Side-chain changes in a minibinder directed at a Eubacteriales helix-turn-helix protein

The target was a helix-turn-helix domain-containing protein from Eubacteriales, or possibly one domain of it: MSINERFFKTLEEKGIKASEIAKALNVNNSIISAWKTRGTNPPIEYTVQICKLLGISIEYYITGKDSNELSDEEQELLNFYRQLPEKEQLRELGRLEARAEMFKGKLSESKIG

The starting design was a 91-residue minibinder: SSSKLRITADQAVEIMEILIRYARALLQKNSPKAKEELQSFMRDLYRYISGNPKKYPSDESSEERRRSRKRFLEVKKEFREVQEKLRKKLS

Here is the predicted structure of the unmutated complex.
């Protein structure tokens, strides 16, 4: 999801009208509409004010994730983990820990340098 | 005027640090669309900071502002290095 898509999705989710953003930023309403129509991100200088107006963190605005959010792959892993009985959860966690220790340090290799 | 919409030096450091972390994470993944979008955002931020040299710390002599300037310049240097790595991976 792009910053543009997240901006407009957040407006819709929080019930914030584009005209309210235009007024707060002191720009014409047509400028907000142009961002949506062209699929362009709001100009960089508005980043802090937009985040305040939307009530979201700057990190979420830029990345789509808060600092504690999981990637899609990590979330899927957690979803499968939660489907296991507790004894099996502990077993799989121990297996993963042992495997992670085996690969400690190997992440320094680059596929393409 | 538009002065209320500017990014302060402290805010610029916060944003650059977020982008550095995100760029480093993306450099370890095969996510070319996300890399392109991030590179564009990093380029725009760098241009904004560089285009406003009087608004960011560069000529301060006080000891308190000297520490703030040092951190800003260190983060900006790291930001440019990571931005260039990301650009190179996309070309």
């Amino acid at each position: 999801m792009s910053i543009n898509e997240r901006f407009f999705k957040t407006l819709e989710e929080k019930g914030i009208k584009a005209s309210e953003i235009a007024k707060a930023l002191n720009v014409n309403n047509s400028i907000i509409s142009a961002w949506k129509t062209r699929g362009t991100n709001p100009p960089i200088e508005y980043t802090v004010q937009i985040c305040k107006l939307l009530g979201i963190s700057i990190e979420y605005y830029i990345t789509g994730k808060d600092s504690n959010e999981l990637s899609d792959e990590e979330q899927e892993l957690l979803n499968f983990y939660r489907q296991l009985p507790e004894k099996e959860q502990l077993r799989e966690l121990g297996r993963l820990e042992a495997r992670a220790e085996m690969f400690k340090g190997k992440l320094s290799e680059s596929k393409i340098g | 005027s538009s002065s209320k919409l500017r990014i302060t030096a402290d805010q610029a450091v916060e944003i650059m640090e977020i982008l550095i972390r995100y760029a480093r994470a993306l450099l370890q993944k095969n996510s070319p669309k996300a890399k392109e979008e991030l590179q564009s955002f990093m380029r725009d931020l760098y241009r904004y900071i560089s285009g406003n040299p009087k608004k960011y710390p560069s000529d301060e002599s006080s000891e308190e502002r000297r520490r703030s300037r040092k951190r800003f310049l260190e983060v900006k240097k790291e930001f440019r290095e990571v931005q260039e790595k990301l650009r190179k991976k996309l070309s």

The site comprised a hydrophobic patch of target residues Ile3, Ile44, Val48, Ile58 and Ile62, bordered by polar residues including Ser2, Glu45, Glu59 and Thr63. The binder covered it with two helices and the loop preceding them. All structures and outcomes here were computational predictions, untested by experiment. Each variant was made from the current lead, initially the starting design, and compared with it.

1. The L5Y, R21P and F41N variant looked like a large step backward in the prediction. On binder helix 2, Phe41 had packed against target Ile3, Ile44 and Ile62, whereas asparagine only grazed the surface. On helix 1, proline removed the salt bridge from Arg21 to target Glu59, while loop position 5 made no steady contact in either form. Lost hydrophobic cover and a helix-disrupting proline were both plausible causes.

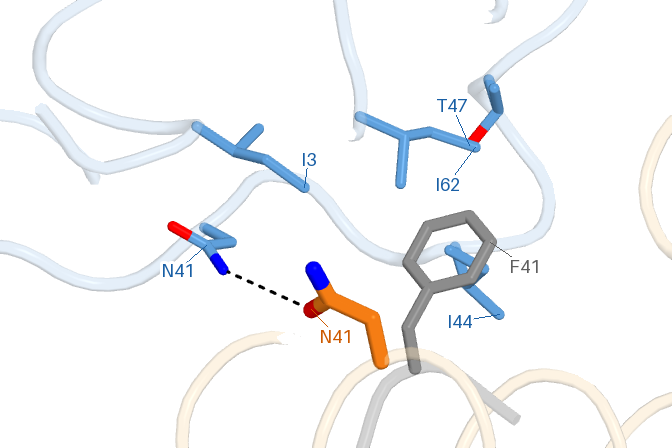
F41N beside target Ile3, Ile44 and Ile62, with the old side chain gray, the new one orange and target residues blue. In every panel, a dashed line is a polar contact in that particular model; a bond that most other predictions lack is treated as absent in the text.

2. For predicted binding, E14M, I18Q and R21M together were strongly unfavorable. On binder helix 1, Glu14 had brushed target Ile58, Ile18 had rested on Ile58 and Glu59, and Arg21 had paired with Glu59. The variant could not be placed reliably, so any cost of making position 18 polar or removing the charges remained an inference.

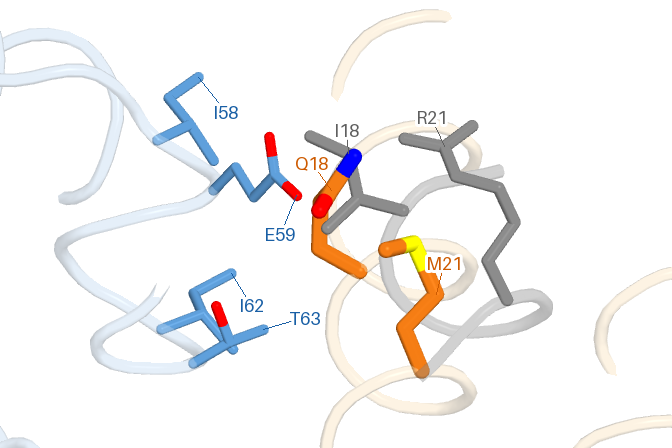
I18Q and R21M near target Ile58, Glu59, Ile62 and Thr63.

3. The next changes were I15P, Y22F and D44Q, which were predicted to hurt binding severely. Binder Ile15, Tyr22 and Asp44 had contacted target Ile58, Thr63 and Ile44, respectively, but no trustworthy arrangement emerged for their replacements. Proline, which cannot donate a backbone hydrogen bond, may have distorted helix 1, although its effect was not isolated.

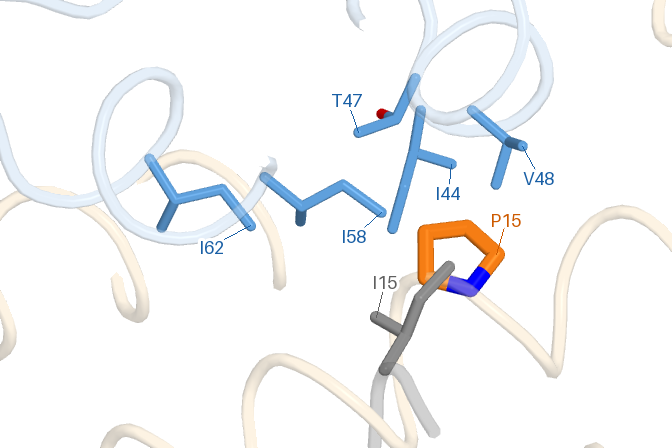
I15P among target Ile44, Thr47, Val48, Ile58 and Ile62.

4. As modelled, the L38I variant looked like an improvement. Leu38, on binder helix 2, had made no steady contact, while isoleucine lightly touched target Ile62. The β-branched side chain may have fitted the edge of the hydrophobic patch better, though so faint a contact explained little. This variant became the current lead.

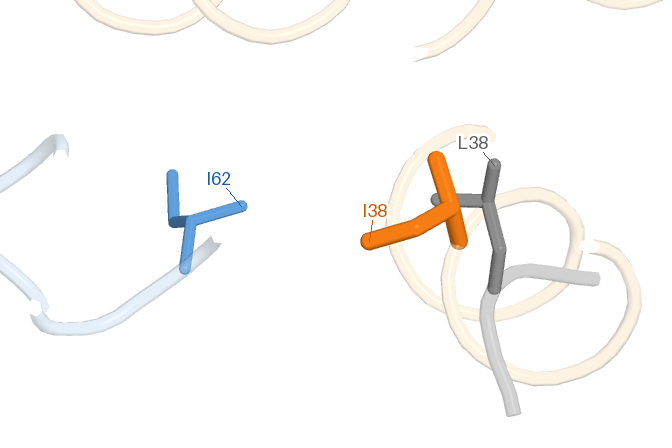
L38I beside target Ile62.

5. The computed effect of E37N on binding was unfavorable. Glu37, on binder helix 2, had lain against target Ser2 and Ile3 and hydrogen-bonded to the Ile3 backbone. Asparagine kept only the Ser2 contact. A carboxylate probably suited the start of this target helix better than a neutral amide, since helix amino termini carry partial positive charge.

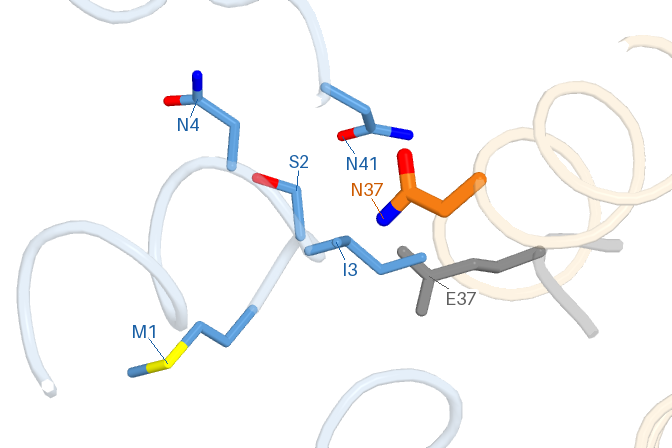
E37N near target Ser2, Ile3 and Asn41.

6. As for Q11E, it left predicted binding about the same. Glutamine and glutamate at this position on binder helix 1 both rested against target Val48, suggesting that the contact depended on their shared aliphatic portion more than on charge. The change was not retained.

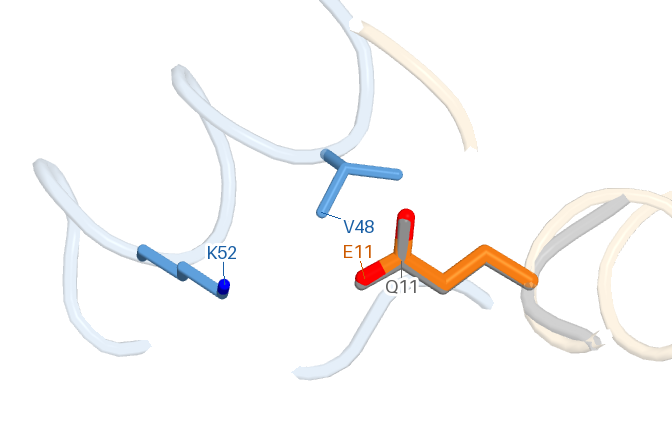
Q11E near target Val48 and Lys52, with the old binder overlaid on the new pose.

7. The E14Q, K29S and E37D variant looked roughly neutral in the prediction and was not carried forward. Binder Asp37 preserved the glutamate's contacts, including the backbone hydrogen bond, and added a hydrogen bond to target Asn41. On helix 1, Ser29 removed a positive charge near target Lys65, while Gln14 gave up a faint contact with target Ile58. Binder Arg6 also stopped packing against target Glu45 and Tyr46, so gains and losses may have cancelled.

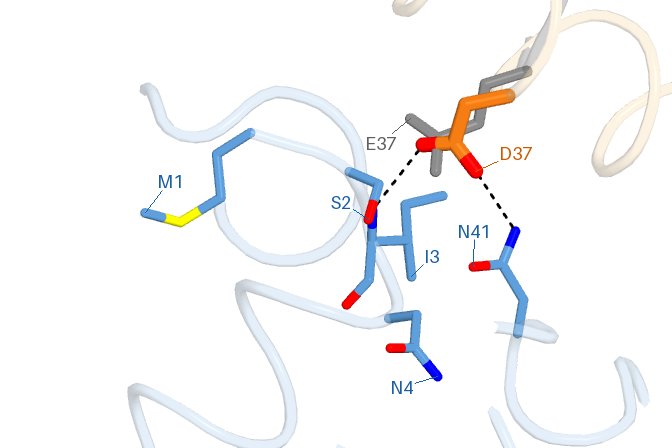
E37D near target Ser2, Ile3 and Asn41.

8. On modelled binding, Q11N had no appreciable effect, and the current lead stood. The shorter amide still reached target Val48, further evidence that binder position 11 tolerated modest differences among polar side chains.

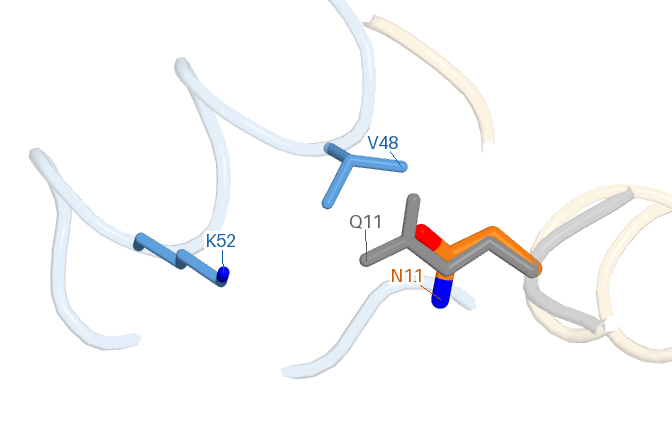
Q11N beside target Val48 and Lys52.

9. Next came I18N, K29E and E37T, predicted to weaken binding greatly. Binder Asn18 lost the isoleucine's packing against target Ile58 and Glu59, and Thr37 touched target Ile3 without the backbone hydrogen bond. Glu29 had no steady partner. As the binder shifted, its Phe41 reached target Thr47 and its Asp44 left target Ile44. The losses at positions 18 and 37 probably outweighed any relief of repulsion near target Lys65.

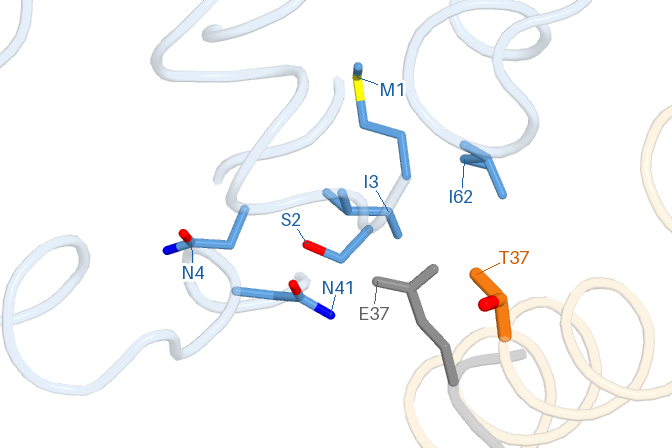
E37T near target Ser2, Ile3, Asn41 and Ile62.

10. The R6K, N30D and L45H variant appeared, by computation, to be a step backward. In the binder's opening loop, Lys6 kept the arginine's packing against target Glu45 and Tyr46 but lost its hydrogen bond to Gln49. Loop position 30 remained unengaged. On helix 2, His45 exchanged the leucine's contact with target Ile44 for a hydrogen bond to the target Ile62 backbone, and a shift drew binder Ile15 and Ile18 off target Ile58. A polar ring may have been a poor substitute for leucine here.

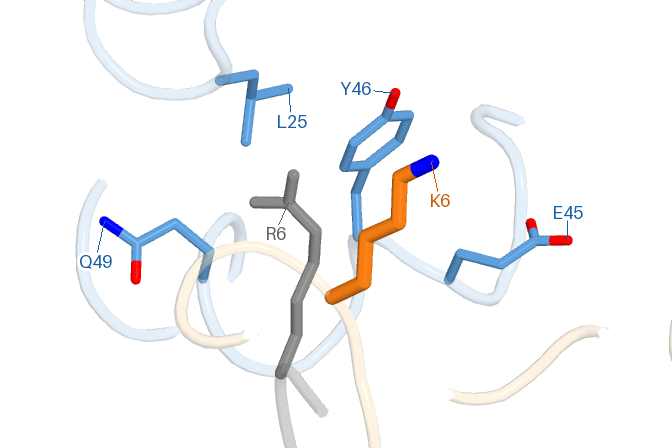
R6K near target Glu45, Tyr46 and Gln49.

11. The predicted effect of I18L, D44N and L45K was unfavorable. Binder Leu18 extended its packing to target Ile62 and Thr63, and Asn44 hydrogen-bonded to the backbone of target Pro42, but Lys45 only skimmed target Ile44. The pose moved, and binder Glu37 lost its bond to the target Ile3 backbone. Together with the preceding variant, this suggested a hydrophobic preference at position 45, although neither isolated it.

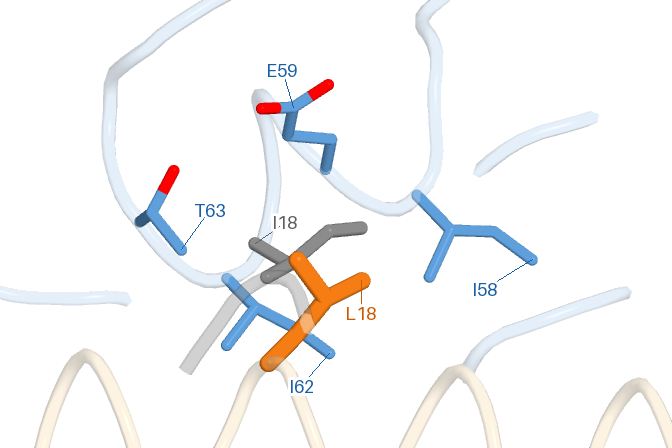
I18L among target Ile58, Glu59, Ile62 and Thr63.

12. In the case of R6Y, L19Y and K29E, the changes helped predicted binding. On binder helix 1, Leu19 had contacted only target Ile62, whereas tyrosine spanned Ile3, Ile44 and Ile62. Glu29 removed the like charge near target Lys65, and Tyr6 relinquished the arginine's contacts. A shift brought binder Ile15 onto target Thr47, and binder Ile18 and Tyr22 onto target Ile62. It also broke the salt bridge from binder Arg21 to target Glu59, and ended the packing of binder Glu37 and Phe41 against target Ile3 and Ile44, respectively. Broader aromatic cover of the patch was a plausible explanation, but no single change could be credited. All three joined L38I in the current lead.

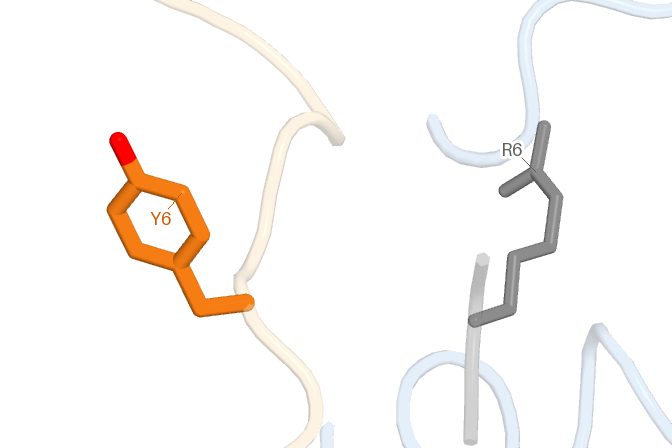
R6Y with the old binder overlaid on the new pose and no target residue near enough to draw.

13. The Y6K, E37N and F41Q variant looked like a major setback in the model. The binder adopted a different pose, with Lys6 against target Ile44, Asn37 detached from target Ser2, and Gln41 against target Thr63 instead of Ile3. Removing both the acid and the aromatic ring may have released helix 2 from the target's amino-terminal region.

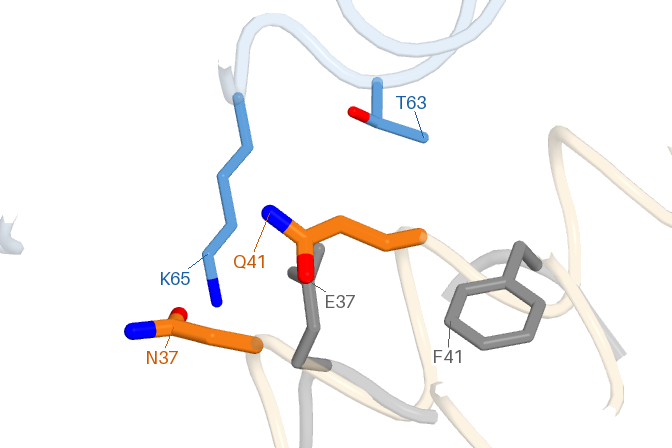
F41Q and E37N with target Thr63 and Lys65, the old binder overlaid on the new pose.

14. For computed binding, R21K, E37F and Y48F were strongly unfavorable. Binder Lys21 lost a marginal contact with target Glu59, Phe37 lay against target Met1 and Ser2, and Phe48 on helix 2 kept the tyrosine's contacts with target Ile44 and Glu45. Although new hydrogen bonds formed elsewhere, the shifted binder lost packing from Ile15 to target Ile58 and from Tyr22 to target Ile62, as well as the bond from its Ser40 backbone to target Asn41. The bulky ring at position 37 may have contributed to this displacement.

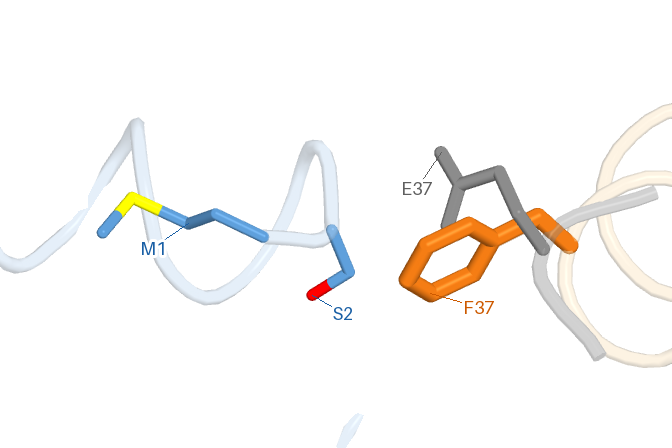
E37F beside target Met1 and Ser2, with the old binder overlaid on the new pose.

15. The following set, S3F, R47L and Y48M, was expected to hurt binding greatly. On binder helix 2, Leu47 could not replace the arginine's salt bridge to target Glu45, and Met48 contacted target Ile44 but no longer Glu45. In the binder loop, Phe3 lost a slight contact with target Gln49. The pose shifted, breaking backbone-mediated hydrogen bonds at binder Ser40 and Asp44. Disengagement of helix 2 from target Glu45 was a likely contributor.

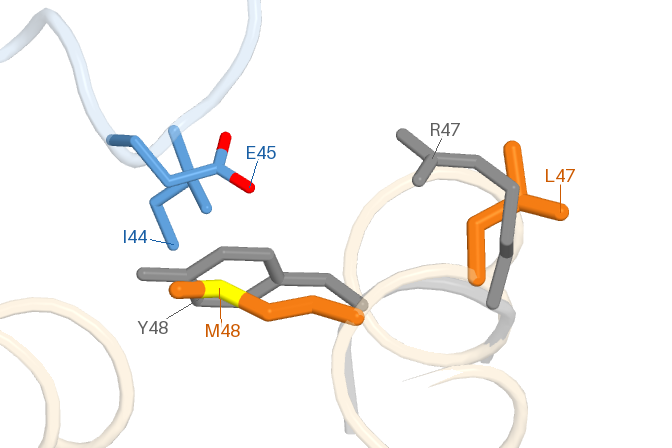
Y48M and R47L near target Ile44 and Glu45, with the old binder overlaid on the new pose.

16. Made alone on the current lead, E37N looked like a large predicted step backward. Binder Asn37 lost contact with target Ser2, and the binder settled in a different pose. That contact alone hardly explained so large an effect, but the result again pointed to a preference for an acidic residue here.

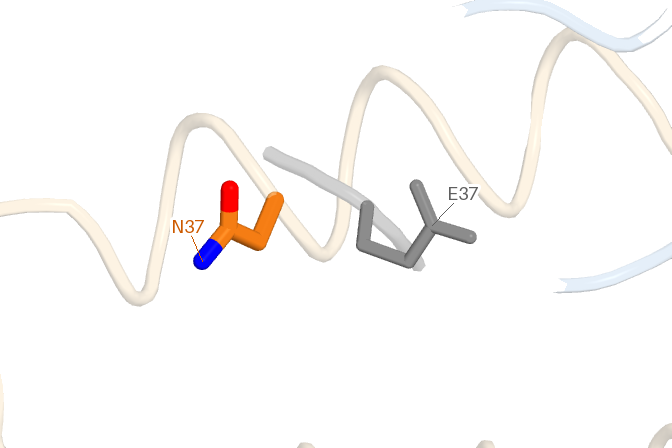
E37N with the old binder overlaid on the new pose and no target residue near enough to draw.

17. The modelled effect of S3D, E37H and D44N was strongly unfavorable. Binder Asp3 and His37 made no steady contacts. Binder Asp44 had packed against target Ile44 and hydrogen-bonded to its backbone, whereas asparagine lay against target Ile3. The shift restored the salt bridge from binder Arg21 to target Glu59 but pulled binder Tyr19 off target Ile3 and Ile44. The two replaced acids may have helped hold helix 2 in register.

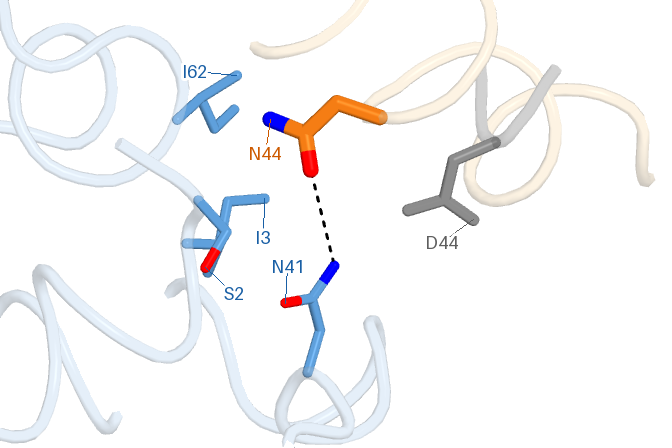
D44N near target Ser2, Ile3, Asn41 and Ile62, with the old binder overlaid on the new pose.

18. As for A34Q, it sharply weakened predicted binding. Neither residue at this position on binder helix 2 contacted the target steadily, so direct contacts did not explain the result. The pose nevertheless shifted: binder Leu5 and Phe41 gained contacts, but Ile15 left target Thr47 and Tyr19 left target Ile3 and Ile44. The larger side chain may have altered how the helices were seated.

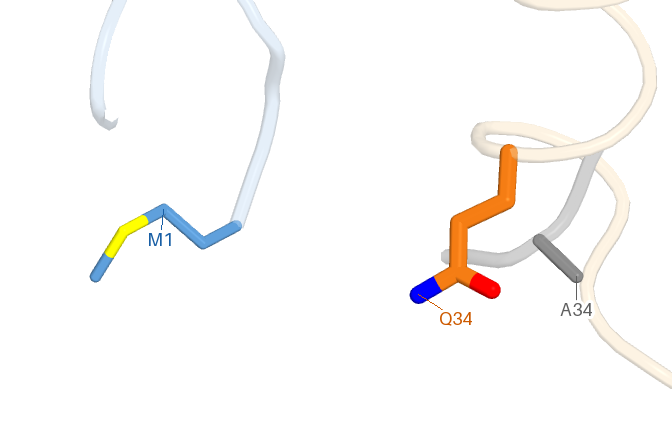
A34Q near target Met1.

The best design overall was variant 12, which carried R6Y, L19Y, K29E and L38I. It had a confidently modelled interface and was predicted to bind far better than the starting design.

Its sequence was: SSSKLYITADQAVEIMEIYIRYARALLQENSPKAKEEIQSFMRDLYRYISGNPKKYPSDESSEERRRSRKRFLEVKKEFREVQEKLRKKLS

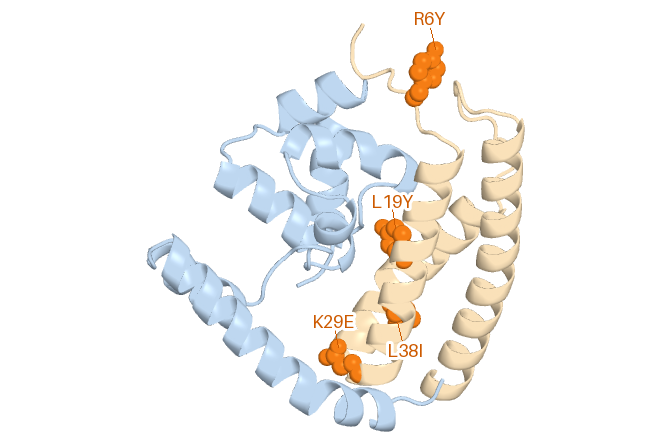
The final complex, with the target pale blue, the binder pale orange and side chains differing from the start shown as orange spheres.

The predictions favored broad hydrophobic cover of the target's isoleucine patch. On binder helix 1, this meant a large aromatic residue, Tyr19, across target Ile3, Ile44 and Ile62, flanked by aliphatic Ile15 and Ile18 and aromatic Tyr22. Helix 2 supplied Phe41 against target Ile3, Leu45 and Tyr48 against target Ile44, and isoleucine in preference to leucine at position 38. At the polar rim, the favored design placed an acid at binder position 37 beside target Ser2, hydrogen bonds from binder Ser40 to target Asn41 and from binder Asp44 to the target Ile44 backbone, and binder Arg47 opposite target Glu45. Binder position 11 tolerated polar substitutions, and the Arg21 salt bridge appeared dispensable.

The predictions disfavored asparagine at binder position 37 and glutamine in place of the small Ala34, both tested alone. Less certainly, because the changes came in groups, they disfavored proline in helix 1, polar residues at positions 18, 41 and 45, other nonacidic residues at position 37, and loss of Asp44 or of the Arg47 and Tyr48 pair.